The target is a DUF2255 family protein from a gammaproteobacterium, and the sequence used here may be only one domain of it. The binder is a minibinder of 63 residues.

Target sequence: MGGRAGGARRGTVSRVPDDWGFSDAVDTVQLETGADAYSVNVWGVAVGPHFYVASSRGGGSRWAQHIVQTPVVRLRIDDAVYPLRASRVEDEAELATVTAAYVRKYEVEQGENFVTTAWVFRLDAREGS

Starting binder sequence: DDLQDIELWVMLGTFKKLAPELYERFRRGEINRAIVPWVYNGRRYYIHFYRRDGRIEYRIIRA

Here is the predicted structure of the unmutated complex.
């Protein structure tokens, strides 16, 4: 579990990188969703120029429903906070690549159930950043 | 609520780190319930993992 305080704690707003490879060393990140910065501890993976998070319960999580309603999120990795926009990944090839990244980073052996039940979100820089 | 929300996979990863042998028995379905002691931010908890209707669920109980 990450050692940072959770919730709506203020952090240093950082420029959105075009390579998230540094995140490979960070096990658990925090995602803030919704108008009041609801915060959840999640896993996340870097693939190509993008960072991804996933709801293991698909649309059954509170934070996934926040994204459906408003895709504006903030990603916290250690002390850095990144203002991002979430979109659901539905492309099969992209899902397969992200699934493989999760398996590699977290040693998950449940690839089939991961793909069929989870909702995967890609996090991108907001327009005008 | 003292705890920030925690995604299920994060909790299962914590289970695996804290009690790897018990985790494997639970993962394999040899047991359908497990209780794992957990210290987080200086506080003691028990994480109750259980399988219900084919789904894995957890509850966090303060010790």

The site on the target brings together three kinds of surface. Strands supply Gln30, the run from Tyr38 to Val42, and Ala54 and Ser55. Helices supply Trp63, Tyr102, Tyr106, Glu109, Phe114 and Thr117. Loops add Asp27, Thr28, Trp43, Ser56, Arg57, Glu107, Val108 and Ala118. A binder therefore meets polar groups, exposed backbone, aromatic rings and a few charges within one patch. Nothing here has been tested in the laboratory: the structures and the effects on binding are all a model's predictions. Each step edits the incumbent, the best design so far, and an edit is carried forward only if the result is predicted to beat it.

Step 1 makes p.Gln4Lys + p.Glu7Ile, and by the model the design is far less likely to bind, so the incumbent stays. Both residues lie in the binder's N-terminal loop. In the incumbent, Gln4 hydrogen-bonds to target Ser39, while the side chain of Glu7 hydrogen-bonds to Ser56 and lies against Val42, Ser56 and Trp63. The variant has no reliable modelled structure, so its new contacts cannot be read. Isoleucine cannot replace the side-chain hydrogen bonds of Glu7, which may be part of the loss, but the two edits are not separated.

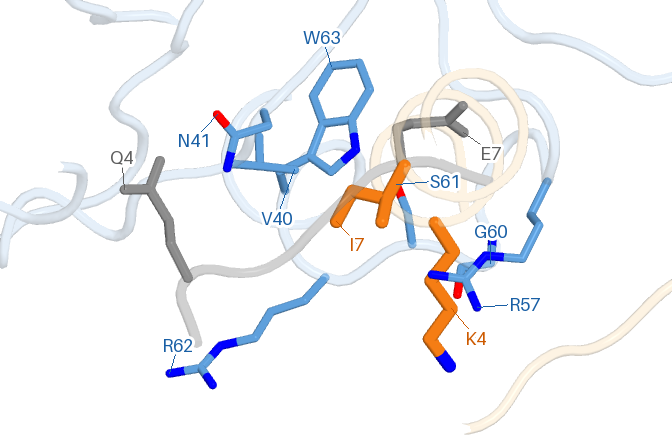
Close-up of p.Gln4Lys + p.Glu7Ile, with the old side chains in gray, the new ones in orange and target residues, including Val40, Asn41, Arg57 and Trp63, in blue. Only one of the repeated predictions is pictured each time, with dashes for its possible hydrogen bonds; the discussion ignores those that don't recur across predictions.

Step 2 combines p.Gln4Asn + p.Asp5Glu + p.Ile6Val + p.Leu8Phe; computed binding goes down, and the incumbent is kept. Asp5 has the most to lose. Its side chain hydrogen-bonds to target Tyr38 and rests against Tyr38 and Val40, and its backbone pairs with Asn41. Ile6 and Leu8 only graze the target. Again the model offers no dependable structure. Glutamate keeps the charge of aspartate but is longer, so it may fit poorly beside Tyr38; with four edits at once, that remains a guess.

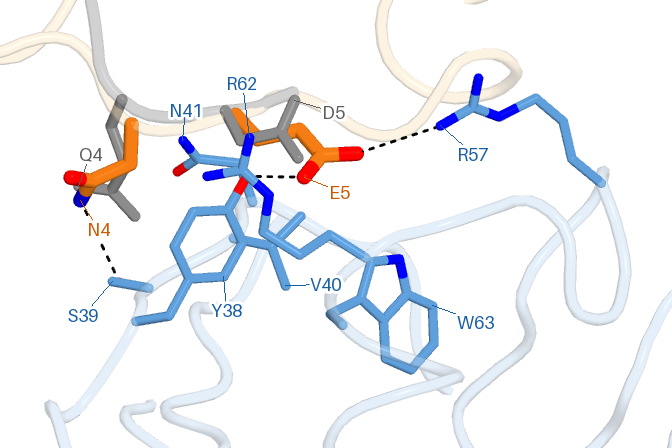
Close-up of p.Gln4Asn and p.Asp5Glu, with target residues Tyr38, Ser39, Val40, Asn41 and Trp63 among those drawn.

Step 3 tries p.Asp5Glu + p.Met11Trp + p.Thr14Arg + p.Arg27Trp, which is predicted to bind worse, leaving the incumbent in place. Met11 and Thr14 are on the first helix and Arg27 is on the second, and none of them has a lasting contact with the target. Asp5 is the only edited residue that does. The extra length of glutamate is again a possible cause, but two bulky tryptophans arrive with it, and no trustworthy structure exists to tell them apart.

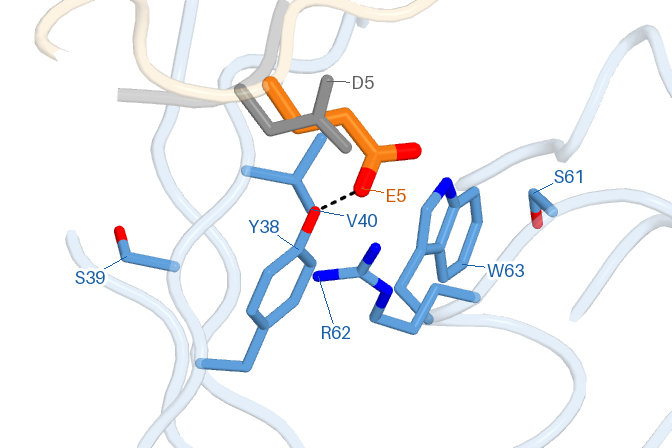
Close-up of p.Asp5Glu, with target residues Tyr38, Ser39, Val40 and Trp63 among those drawn.

Step 4 makes a single edit, p.Asp5Met, and it is predicted to be harmful; the incumbent stands. Here the effect belongs to position 5 alone. Methionine is nonpolar and cannot keep the side-chain hydrogen bond to target Tyr38, which probably accounts for at least some of the drop. The variant's own contacts are too uncertain to describe.

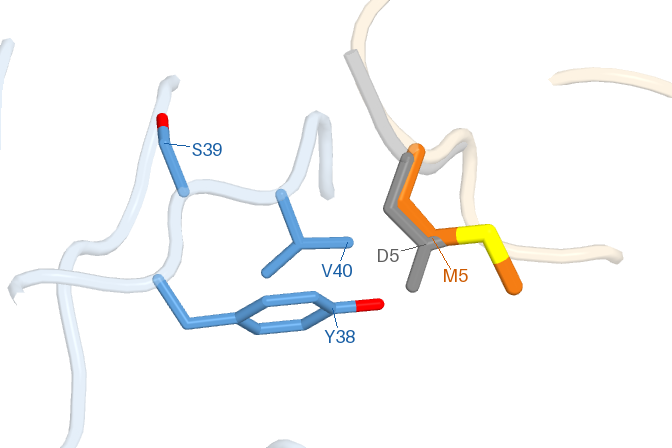
Close-up of p.Asp5Met beside target residues Tyr38, Ser39 and Val40.

Step 5 is p.Tyr50Phe, predicted to be harmless but no improvement, so it is not carried forward. Residue 50 is on the binder's second strand and has no lasting contact with the target as either tyrosine or phenylalanine. Removing one hydroxyl group there would be expected to matter little.

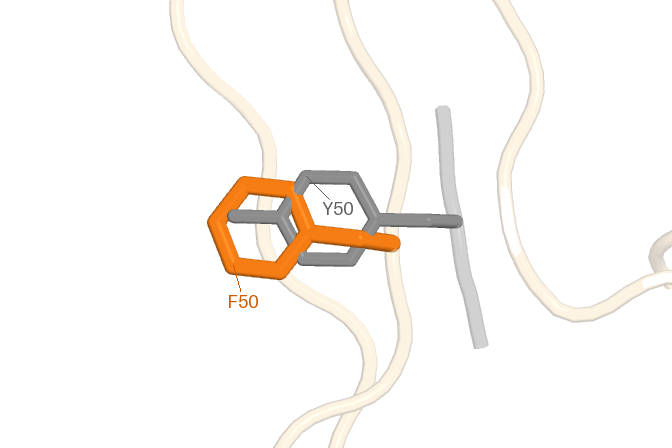
Close-up of p.Tyr50Phe, where no target residue is close enough to be drawn.

Step 6, p.Arg27Ser on the second helix, leaves computed binding about where it was, and the incumbent is unchanged. Arginine makes no steady contact with the target here, and neither does serine. A long positive side chain gives way to a small neutral one, apparently without any interaction being lost.

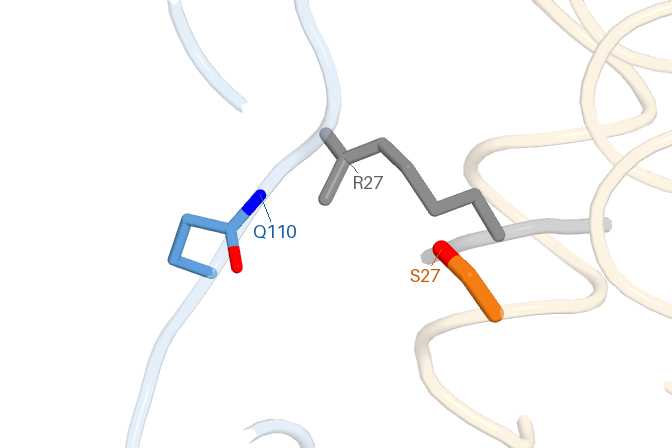
Close-up of p.Arg27Ser, with target residue Gln110 drawn.

Step 7 returns to the loop with p.Asp5Asn. The variant is about as likely to bind as the incumbent, by the model, and is set aside. Asparagine keeps the hydrogen bond to target Tyr38, the contact with Tyr38 and Val40, and the backbone pairing with Asn41. Its side chain adds a hydrogen bond to the backbone of Ser39, while neighboring Gln4 loses its own contacts with Ser39. Binder Trp9 also gains contact with Tyr102. Asparagine matches aspartate in size and stays polar, which suggests that these features matter more here than the negative charge.

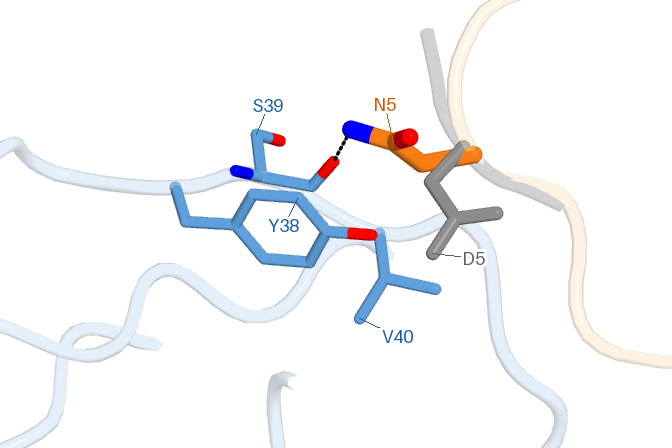
Close-up of p.Asp5Asn beside target residues Tyr38, Ser39 and Val40.

Step 8 is p.Tyr40Val, on the first strand, and no real change in binding is predicted; the incumbent remains. Neither side chain has a steady target contact. Gln4 no longer lies against Ser39 in the variant, but that small loss does not register in the prediction.

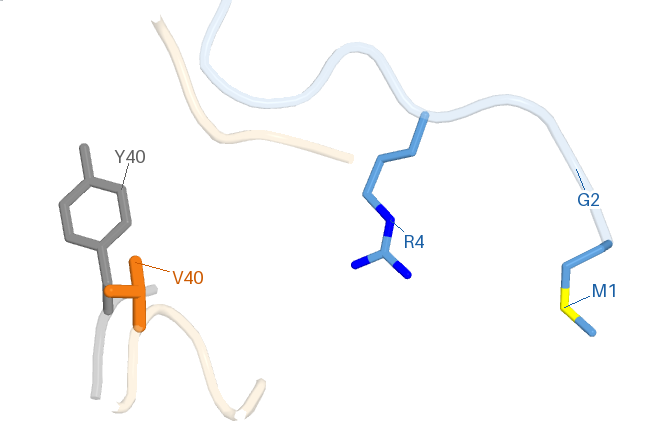
Close-up of p.Tyr40Val, with target residues Met1, Gly2 and Arg4 drawn.

Step 9 makes p.Glu7Asp, which is predicted to bind better and becomes the incumbent. The shorter acid keeps the side-chain hydrogen bonds to Ser56 and its backbone, the backbone pairing with Asn41, and the contact with Val42. It gives up contact with Trp63 and some with Ser56, while Trp9 gains contact with Tyr102. Aspartate may simply suit the space beside Ser56 better because it is smaller, though the contacts alone do not prove it.

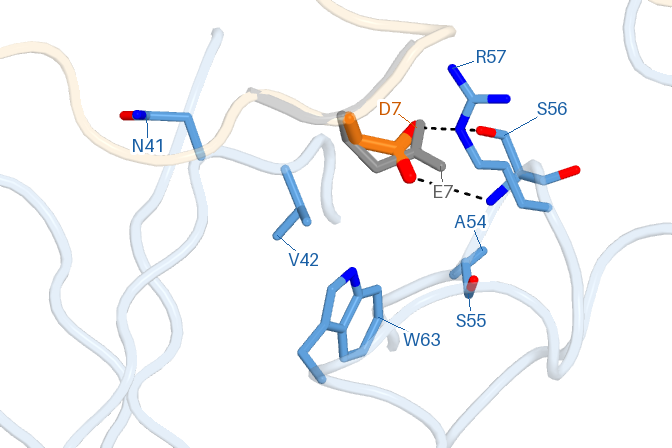
Close-up of p.Glu7Asp, with target residues Asn41, Val42, Ser56 and Trp63 among those drawn.

Step 10 pairs p.Trp9Phe + p.Glu57Tyr, and computed binding stays level, so neither edit is kept. Trp9, on the first helix, sits against Trp43, Ala54, Ser56, Tyr102 and Ala118. Phenylalanine holds Trp43, Ser56 and Ala118, loses Ala54 and Tyr102, and meets Phe114 instead. Residue 57, on the third strand, only grazes target Arg57 before and after. Phenylalanine is smaller but still aromatic and nonpolar, which may be why so little changes.

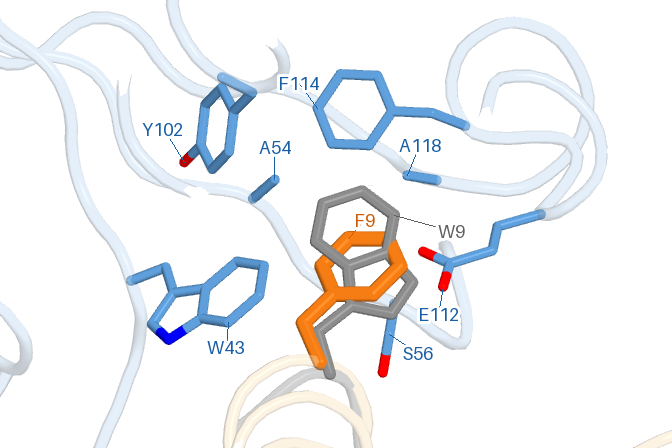
Close-up of p.Trp9Phe, with target residues Trp43, Ala54, Tyr102, Phe114 and Ala118 among those drawn.

Step 11 brings in p.Leu8Val + p.Lys16Arg + p.Arg33Ser + p.Arg55Leu; the design is more likely to bind, by the model, and all four edits are carried forward. On the first helix, Lys16 had only grazed Glu107, whereas Arg16 hydrogen-bonds to the backbone of Tyr106 and Glu107. Val8 now rests against Arg57, and Leu55, on the third strand, comes near Asn113 and Thr117. Residue 33 touches nothing on the target. Arginine can form more hydrogen bonds than lysine, a plausible contribution, but the gain belongs to the group.

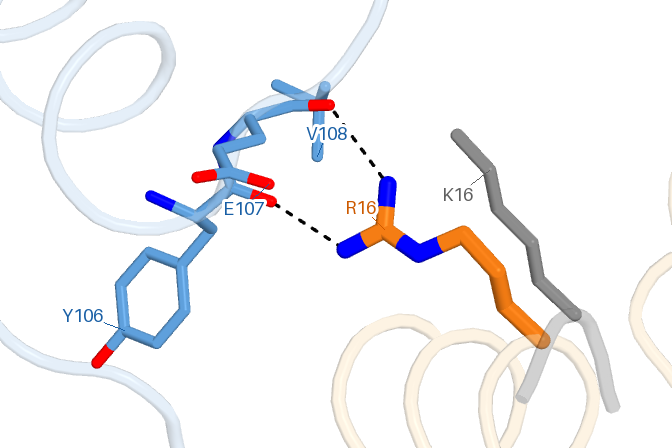
Close-up of p.Lys16Arg beside target residues Tyr106, Glu107 and Val108.

Step 12 makes p.Asp5Tyr + p.Val10Ala, and predicted binding falls sharply; the incumbent is retained. Asp5 has its usual contacts with Tyr38, Val40 and Asn41, while Val10, on the first helix, nestles against Thr28, Val42 and Trp43. No reliable structure shows what replaces them. Tyrosine is much bulkier than aspartate and alanine offers less nonpolar surface than valine, so either edit could be responsible.

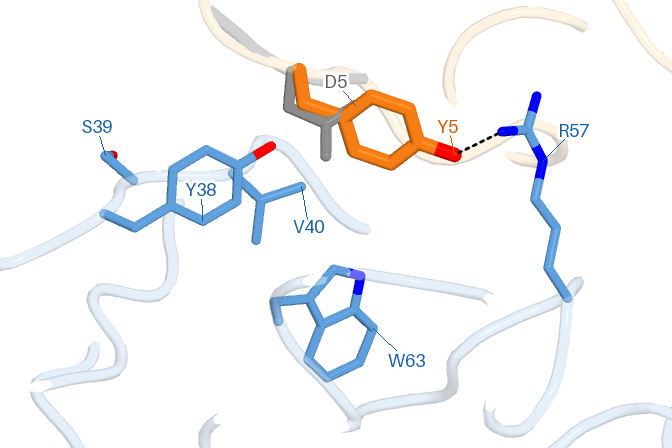
Close-up of p.Asp5Tyr, with target residues Tyr38, Ser39, Val40 and Trp63 among those drawn.

Step 13 combines p.Tyr40His + p.Ile56Pro, is predicted to be helpful, and supplies the new incumbent. Neither residue, one on the first strand and one on the third, touches the target before or after. The only recorded gain is next door, where Leu55 now lies against Thr117. That contact is modest, and the interface does not really explain the improvement or show which edit matters.

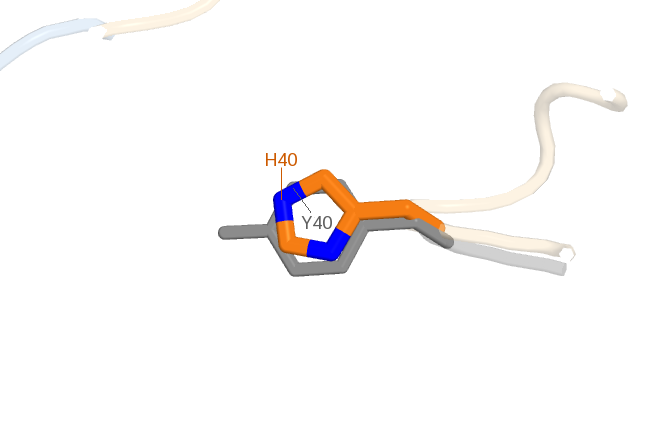
Close-up of p.Tyr40His, where no target residue is close enough to be drawn.

Step 14 tries p.Ile6Glu + p.Arg16Lys, and the result is predicted to bind far worse, so the incumbent holds. Ile6 had rested against Asn41. Glu6 instead hydrogen-bonds to the backbone of target Met1 and Gly2, and the whole binder shifts. Gln4 loses its hydrogen bond to Ser39, Asp5 loses its contact with Tyr38 and Val40, and Lys16 keeps only the backbone of Glu107. A charged side chain in place of a nonpolar one may draw the loop toward new partners, but the lysine edit could contribute too.

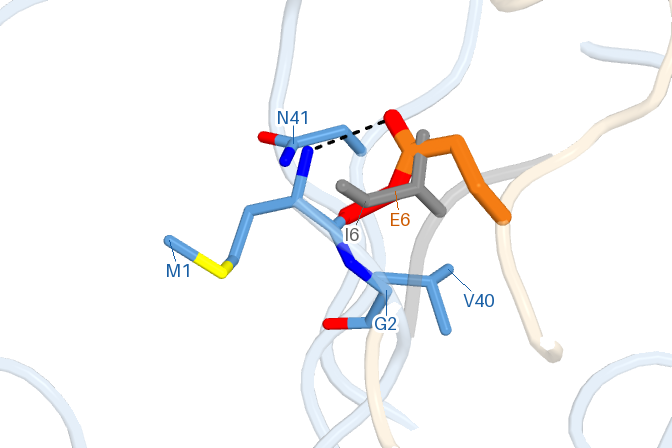
Close-up of p.Ile6Glu beside target residues Met1, Gly2, Val40 and Asn41.

Step 15 makes p.Val8Ile + p.Leu12Tyr on the first helix, and computed binding goes down by a large margin; both edits are dropped. The backbone of Val8 had hydrogen-bonded to Ser56, and its side chain had rested against Arg57. Ile8 merely grazes both. Asp7 also loses its hydrogen bond to the backbone of Ser56, and Leu55 its contact with Thr117. Residue 12 has no steady target contact either way. Both new side chains are larger, so crowding is possible, though its source cannot be assigned.

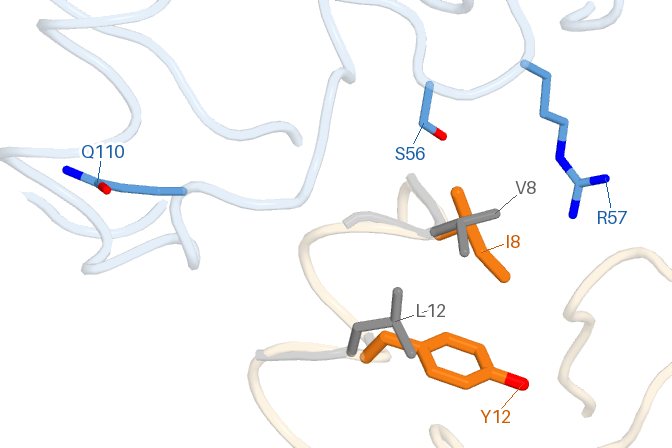
Close-up of p.Val8Ile + p.Leu12Tyr, with target residues Ser56, Arg57 and Gln110 drawn.

Step 16 is p.Val10Arg, which is far less likely to bind, by the model, and is not kept. Valine is small and nonpolar and sits against Thr28, Val42 and Trp43. Arginine is long and charged, a poor match for the nonpolar part of that surface, which probably underlies the fall. The variant's structure is too uncertain to show where the new side chain goes.

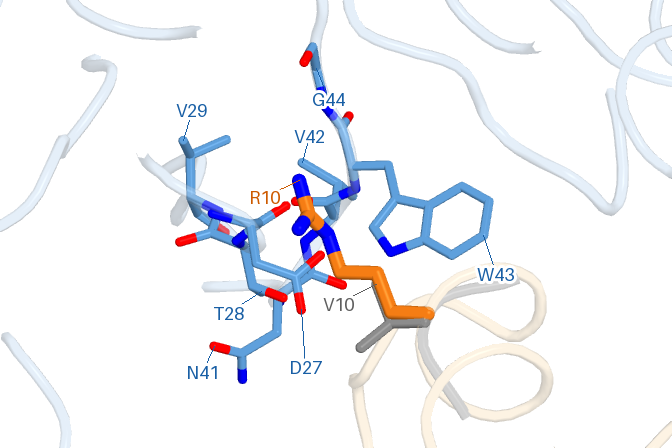
Close-up of p.Val10Arg, with target residues Asp27, Thr28, Val42 and Trp43 among those drawn.

The overall best is therefore the incumbent from step 13. It carries p.Glu7Asp, p.Leu8Val, p.Lys16Arg, p.Arg33Ser, p.Tyr40His, p.Arg55Leu and p.Ile56Pro, and is predicted to bind far better than the starting design.

Final binder sequence: DDLQDIDVWVMLGTFRKLAPELYERFRRGEINSAIVPWVHNGRRYYIHFYRRDGLPEYRIIRA

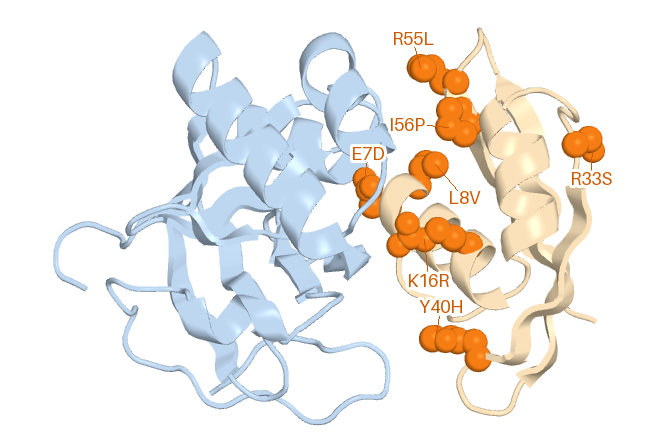
The whole final complex, with the target in pale blue, the binder in pale orange and the side chains that differ from the start as orange spheres.

What this target wants, as far as the predictions go, is a binder loop that pairs with the strand from Ser39 to Asn41 and a first helix that covers the surface beyond it. Position 5 favors a short, polar side chain that can hydrogen-bond to Tyr38: aspartate and asparagine serve about equally, methionine is worse, and glutamate and tyrosine appear only in groups that fare badly. Position 7 favors a short acid beside Ser56, with aspartate predicted to beat glutamate. Position 10 calls for a compact nonpolar residue against Val42 and Trp43. Arginine is strongly disfavored there, and alanine is suspect, though it was tried only alongside another edit. Position 9 needs a large aromatic side chain, and tryptophan and phenylalanine look interchangeable, with the caveat that phenylalanine came with a second edit.

Other lessons are softer. Arginine at 16, valine at 8 and leucine at 55 belong to a helpful group, but none is proven alone. Lys17, never edited, forms a salt bridge with Asp27 that seems worth keeping. A charge at position 6 is best avoided, since the one variant that had it shifted away from the site. Positions 27 and 50 tolerate the single changes tried, while the gain from editing 40 and 56 together is a reminder that residues away from the interface can matter for reasons the contacts do not show.